The surface at issue here belongs to an SgcJ/EcaC family oxidoreductase from Pseudomonadota. It has a hydrophobic patch built from a helix and neighbouring strands, with acidic side chains nearby. One bordering loop offers a proline, a tyrosine and a lysine, and another an alanine and an asparagine.

Here is the target: MTARRRGMETRRYILSTVAAAASLWIATCAAESSVSSMTTPTADKAAILKTMSKYEAALNASSTADVIPLYSEDGVFMPPYKQAAIGTAALRRAYDAVFEAITLKVTFNVAEVVEMAPEWAFVRTTSAGTVTVHANEVKSAEANQELFILKKGPDGAWRIARYSFSSTNPPK

And here is the starting design, a helical minibinder of 77 residues: SEEEKNDKKAIKEFLKVLKEHQKKMKKQGPNPWSYVAGFDELLDIADKLAVSEKQRKKLKKILKKGMKEFLKEQQQQ

In silico complex, binder last:
Amino acid sequence: MTARRRGMETRRYILSTVAAAASLWIATCAAESSVSSMTTPTADKAAILKTMSKYEAALNASSTADVIPLYSEDGVFMPPYKQAAIGTAALRRAYDAVFEAITLKVTFNVAEVVEMAPEWAFVRTTSAGTVTVHANEVKSAEANQELFILKKGPDGAWRIARYSFSSTNPPK
Amino acid sequence: SEEEKNDKKAIKEFLKVLKEHQKKMKKQGPNPWSYVAGFDELLDIADKLAVSEKQRKKLKKILKKGMKEFLKEQQQQ
């Protein structure tokens, strides 16, 4: 039984008894704890935030190879002005085109993380920085708000299942 | 010679599609993500039209030059 349960009633989790209850009692508590802790809400949130940090780094590195593993196999990227890129092959093509056309230098701010189900979460972010268009070398402000739907894989990693963003730059 | 005729046909067809996409991008208004989308579509078309790596590089060079000129024109409006 974990100390973290102080905000909740802990009696249903307190199975510990005095020290001499040998290996069987300890193994039972360990097995129950092990099953319930394949991932915990704290560990899930940390894994989600790690994915967000890796995505920011991949964008700033202009690295399709670093982006693609962050998506689920059936992931969907929904940029403006273009139909969605669906699945690994289309995602690879879409991010290759992004990085060939522009360079992004952005920082993401995580506004909220909501675990909707054991294997599903959404993350709402804002981002800001610069974008450089390669064709004319023009650098300008880049600012967006983003919605990510993440799915937990069997390996415990949280991957982007759906991603959409819209600009927060003032209209010109 | 037959390669030269194929090159000229592919270039002519690509320039037509490039102009059509530039008209679409002009209607959407200037911003980097509209450019990315147009660039993405034109890269795909260049890959489909090219019959060789040499021709693919030539079409991509035409794309980059054409988009550079387009973006300069948009900035002057």

No affinity was measured, and every structure and outcome that follows is a prediction. At the start, the binder laid its second helix across the patch, with its first and third helices touching the edges. Each variant was made from, and compared with, the best design so far, which I'll call the working design.

## Variant 1: S34W+K68I

We begin with two binder residues: S34 in the second helix, which lay against target Y81, and K68 in the third, which touched target A135. The variant was predicted to bind far worse. The model could not place it reliably, leaving no new contacts to read. Tryptophan may have crowded Y81, but either change could have been responsible.

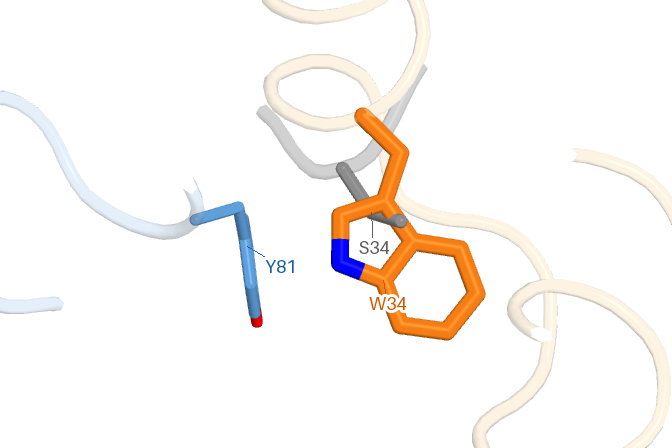
S34W beside target Y81, with the old side chain in gray, the new one in orange and the target in blue. These views use one predicted model apiece and draw its polar contacts as dashes; only those that persist from model to model count as bonds in the text.

## Variant 2: S34D+K64S

The same serine beside target Y81 became aspartate, while binder K64, which formed a salt bridge with target E100, became serine. By the model, binding was much less likely. D34 still touched Y81, but S64 made no lasting contact. The lost bridge is one plausible cause, and a carboxylate against an aromatic ring is another.

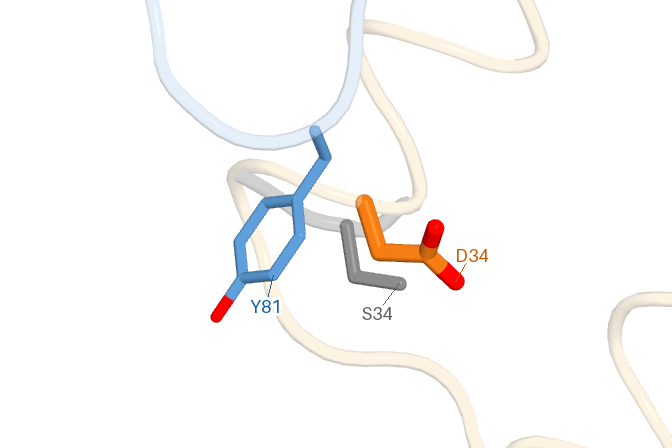
S34D beside target Y81.

## Variant 3: Q28R+A37I

Binder Q28, in the first helix, and A37, in the second, both rested on target Y81. Changed together, they gave far worse predicted binding, and no trustworthy arrangement of the complex emerged. A branched isoleucine may not have fitted where alanine sat, though the arginine cannot be excluded.

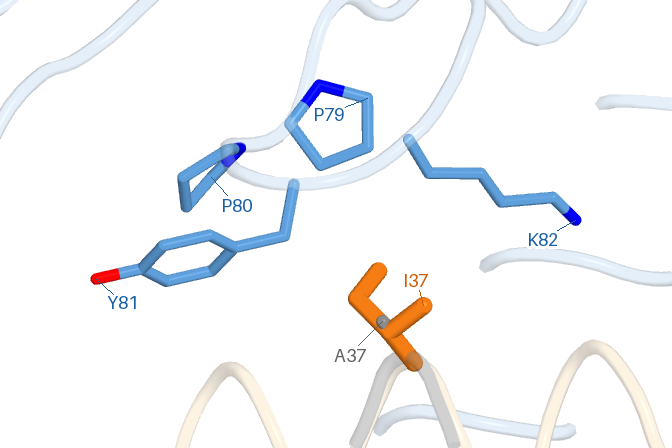
A37I with target P79, P80, Y81 and K82.

## Variant 4: Q28Y

Next, binder Q28 alone was changed, offering target Y81 an aromatic neighbour. The prediction was about the same, and the starting design stayed. Y28 did not settle against the target, while binder K60 gained a salt bridge to target E100. The glutamine's contact was perhaps dispensable, or else compensated.

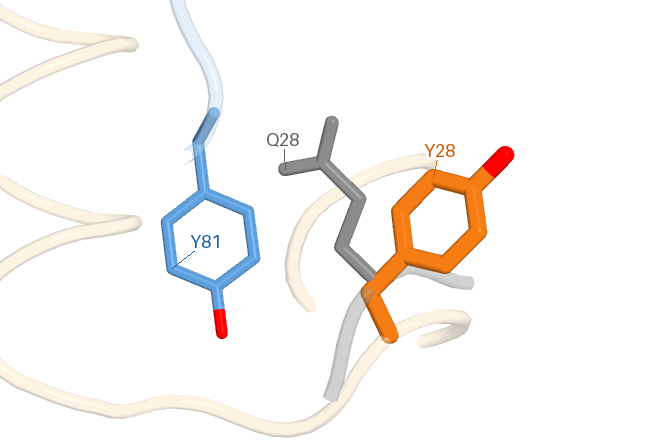
Q28Y with target Y81.

## Variant 5: L71E

Over in the binder's third helix, L71 leaned on target N136. With glutamate there, the design was predicted to bind worse. Yet E71 touched target A135 and N136, and hydrogen-bonded to the latter. That bond may not have repaid the cost of stripping water from a charge.

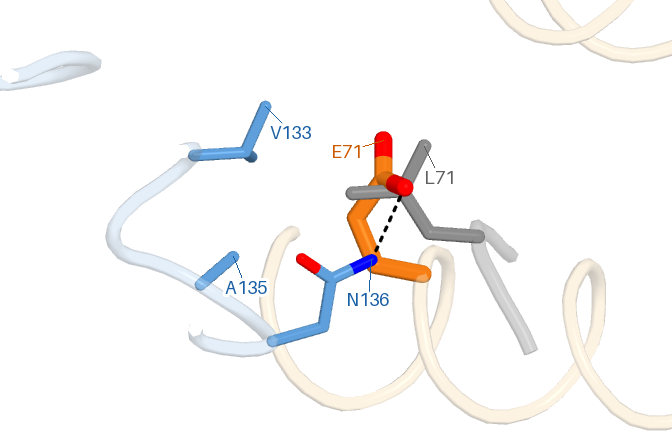
L71E with target V133, A135 and N136.

## Variant 6: P32I

Binder P32 opened the second helix and sat on target V131 and V133. The isoleucine variant was more likely to bind, by the model, and became the working design. I32 touched target I102 and V131, so a larger aliphatic side chain probably suited this hydrophobic patch. The gain came even though binder W33 lost contact with target Y81, and binder Y35 with target A101.

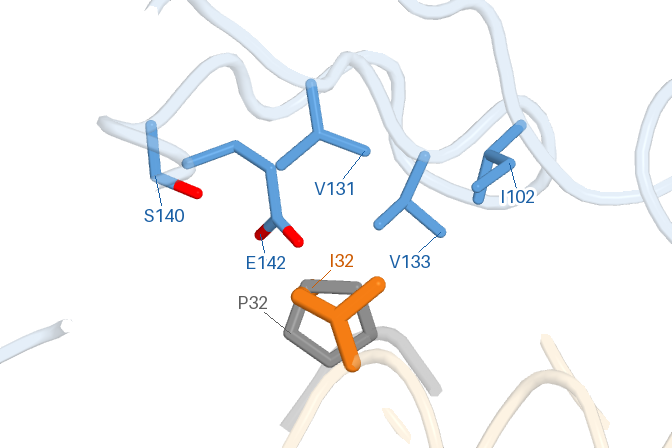
P32I with target I102, V131, V133, S140 and E142.

## Variant 7: W33S

Now consider binder W33, which lay among target P80, V98, I102, L104 and F165 and hydrogen-bonded to target E142. Cutting it back to serine left predicted binding roughly unchanged, and the working design kept its tryptophan. S33 reached only target P80 and Y81. The contacts don't explain why losing so much packing cost so little.

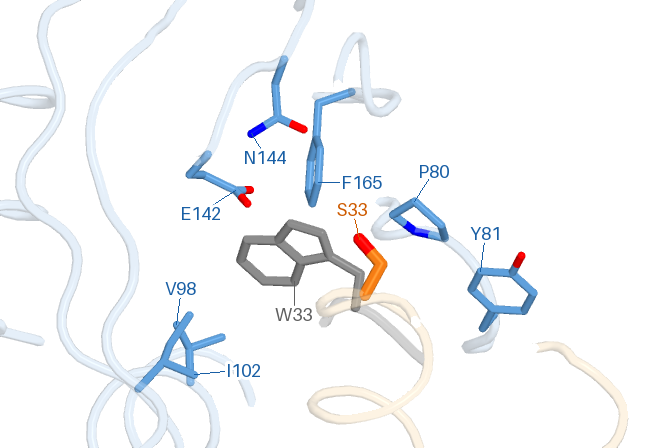
W33S with target P80, Y81, V98, I102, E142, N144 and F165.

## Variant 8: D40P

Binder D40, midway along the second helix, touched target A97 and formed a salt bridge with target K82. Proline made binding far less likely, by the model, which found no dependable placement. Proline lacks the backbone hydrogen that a helix needs in its middle, so it probably distorted the main binding element, besides removing the bridge.

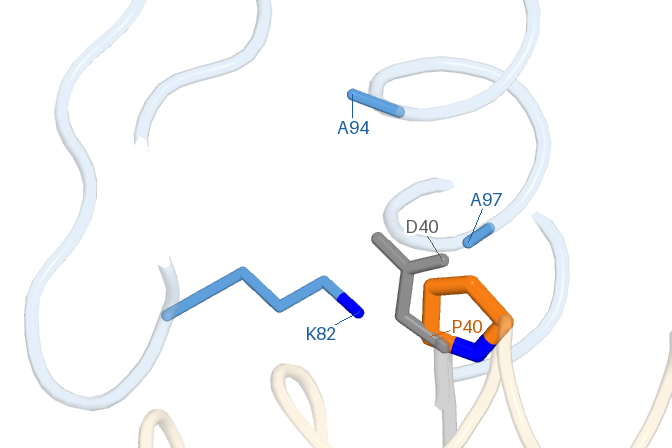
D40P with target K82, A94 and A97.

## Variant 9: W33Y

Back at binder W33, with its hydrophobic neighbours and its bond to target E142, the replacement this time was tyrosine. It was predicted to bind far worse. Y33 touched target P80, Y81 and F165 and hydrogen-bonded to E142 and N144, but gave up V98, I102 and L104. Serine had lost those too, so lost packing alone won't explain it. Perhaps the rigid ring held its hydroxyl in a costly, buried spot, whereas serine left room for water.

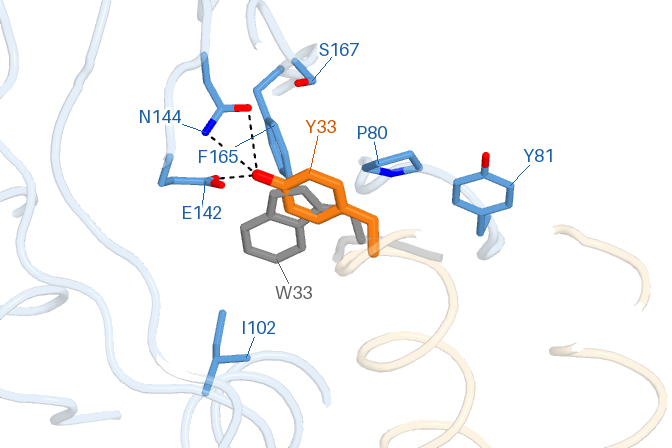
W33Y with target P80, Y81, I102, E142, N144 and F165.

## Variant 10: D44E

Binder D44, further along the second helix, had no persistent contact with the target. Lengthening it by one methylene improved predicted binding, and D44E joined P32I in the working design. E44 formed a salt bridge with target K82. The charge was the same, so the likely gain was reach.

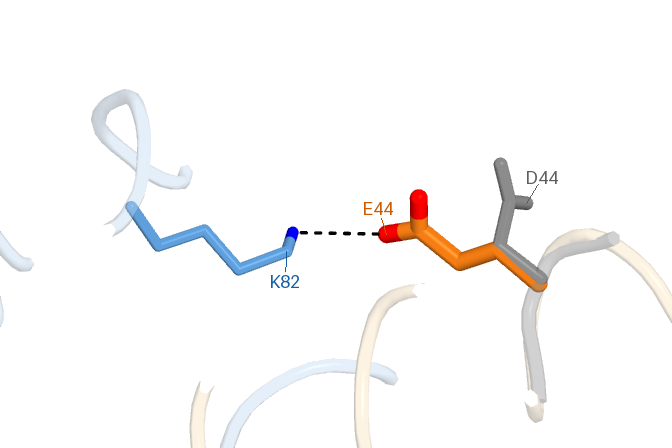
D44E with target K82.

## Variant 11: E41D

The opposite swap was made at binder E41, which lay against target K82. The model rated this variant much less likely to bind. D41 formed a salt bridge with K82, but binder D40 lost its own. Packing shifted too: binder I32, Y35 and V36 gained contacts, while W33 slipped off target L104 and K64 no longer lay against target E100. The acids may have competed for one lysine and displaced the helix.

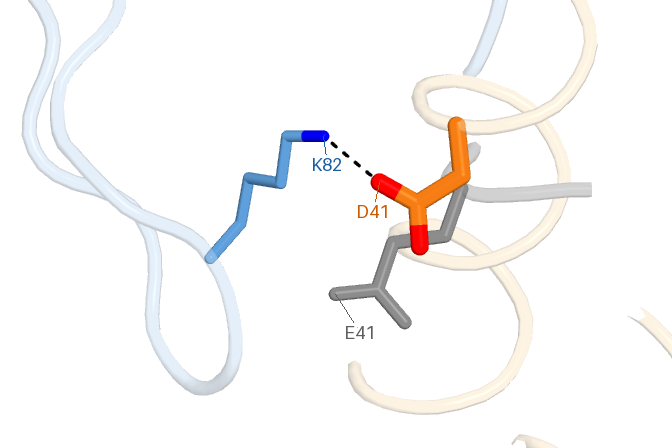
E41D with target K82.

## Variant 12: S34R+D40A

Here binder S34, against target Y81, became arginine, and binder D40, which touched target A97 and bridged to K82, became alanine. The pair was predicted to bind better, and both changes were carried forward. R34 lay on Y81 and A40 still touched K82, while binder W33 traded packing against target V98 for E142. Arginine can stack on an aromatic ring, and alanine favors a helix and might have thinned the crowd of acids. Neither was tested alone, so the credit belongs to the pair.

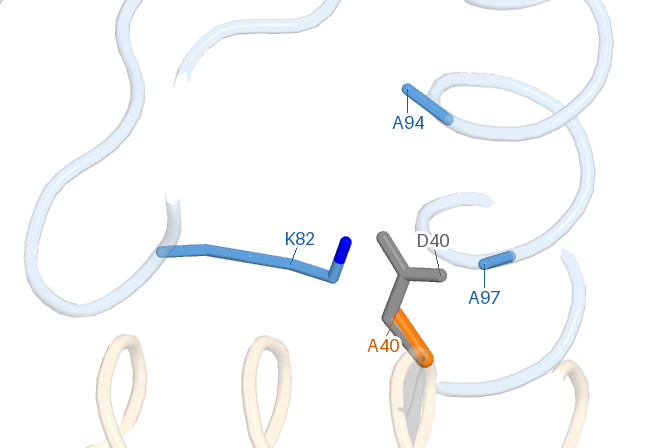
D40A with target K82, A94 and A97.

## Variant 13: N31L+L43D

Binder N31, in the loop before the second helix, touched target Y81, and binder L43 touched target A97. Predicted binding fell sharply, and the complex was too uncertain to yield contacts. Aspartate may have been a poor partner for alanine's methyl group, or the loop may have needed its asparagine.

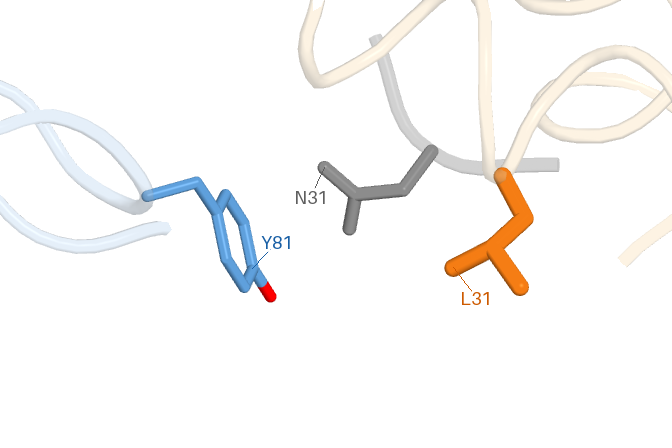
N31L beside target Y81, with the variant laid onto the earlier design's pose.

## Variant 14: Q28N+Q75E

By now binder Q28 had no regular partner on the target, and Q75, in the third helix, only grazed target N136 and V138. The variant was about as likely to bind, by the model, and was not kept. N28 stayed unengaged, E75 hydrogen-bonded to N136, and binder W33 lost target L104. A bond at the rim, where water competes, was probably worth little.

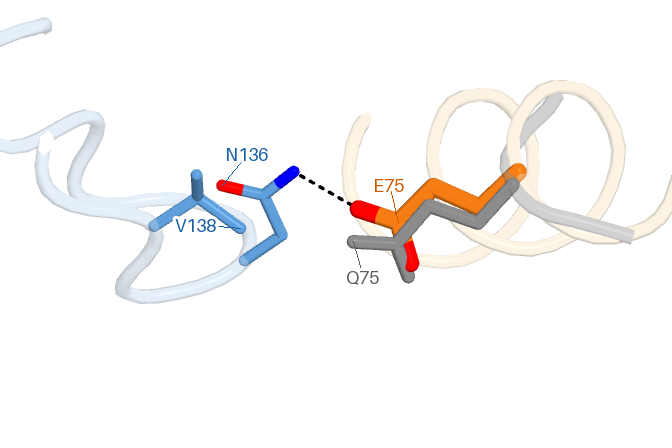
Q75E with target N136 and V138.

## Variant 15: E41D

This change returned in a design carrying R34 and A40, where binder E41 merely brushed target K82. It made no real difference to predicted binding, so E41 stayed. D41 again formed a salt bridge with K82, but there was no D40 bridge to displace. That fits the idea of competing acids, without proving it.

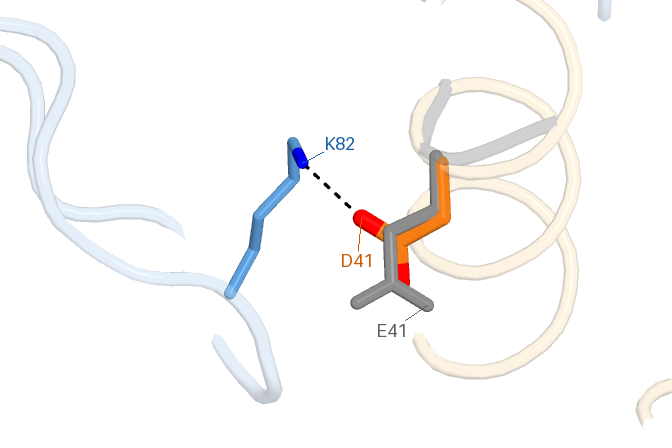
E41D beside target K82.

## The resulting design

The best design overall was variant 12, carrying P32I+S34R+D40A+D44E, and it was predicted, with a confidently modelled interface, to bind far better than the start.

Its sequence was: SEEEKNDKKAIKEFLKVLKEHQKKMKKQGPNIWRYVAGFAELLEIADKLAVSEKQRKKLKKILKKGMKEFLKEQQQQ

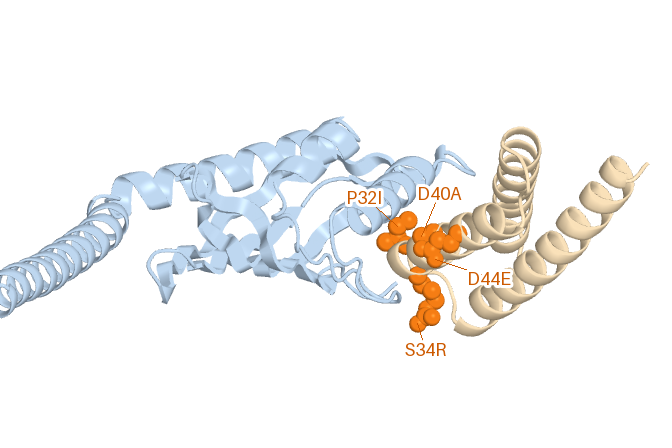
The whole final complex, with the target in pale blue, the binder in pale orange and side chains that differ from the start as orange spheres.

So what did this target want? The binder's second helix carried the interface, with I32, W33, Y35, V36, F39 and L43 covering the hydrophobic patch. The predictions favored isoleucine over proline at 32. At 33, tryptophan and serine did about equally well, but tyrosine did not. Against target Y81, they favored keeping binder N31 and a small A37, and adding R34 together with A40, though all that evidence came from paired changes.

Around the patch, the predictions favored well-placed charges: a glutamate at binder position 44, long enough to reach target K82, in a design whose K60 and K64 met target E100. They argued against proline in the middle of the binding helix, aspartates at both 40 and 41, and an acid in place of binder L71 or, less certainly, L43. A new hydrogen bond or salt bridge was not, by itself, a sign of better predicted binding.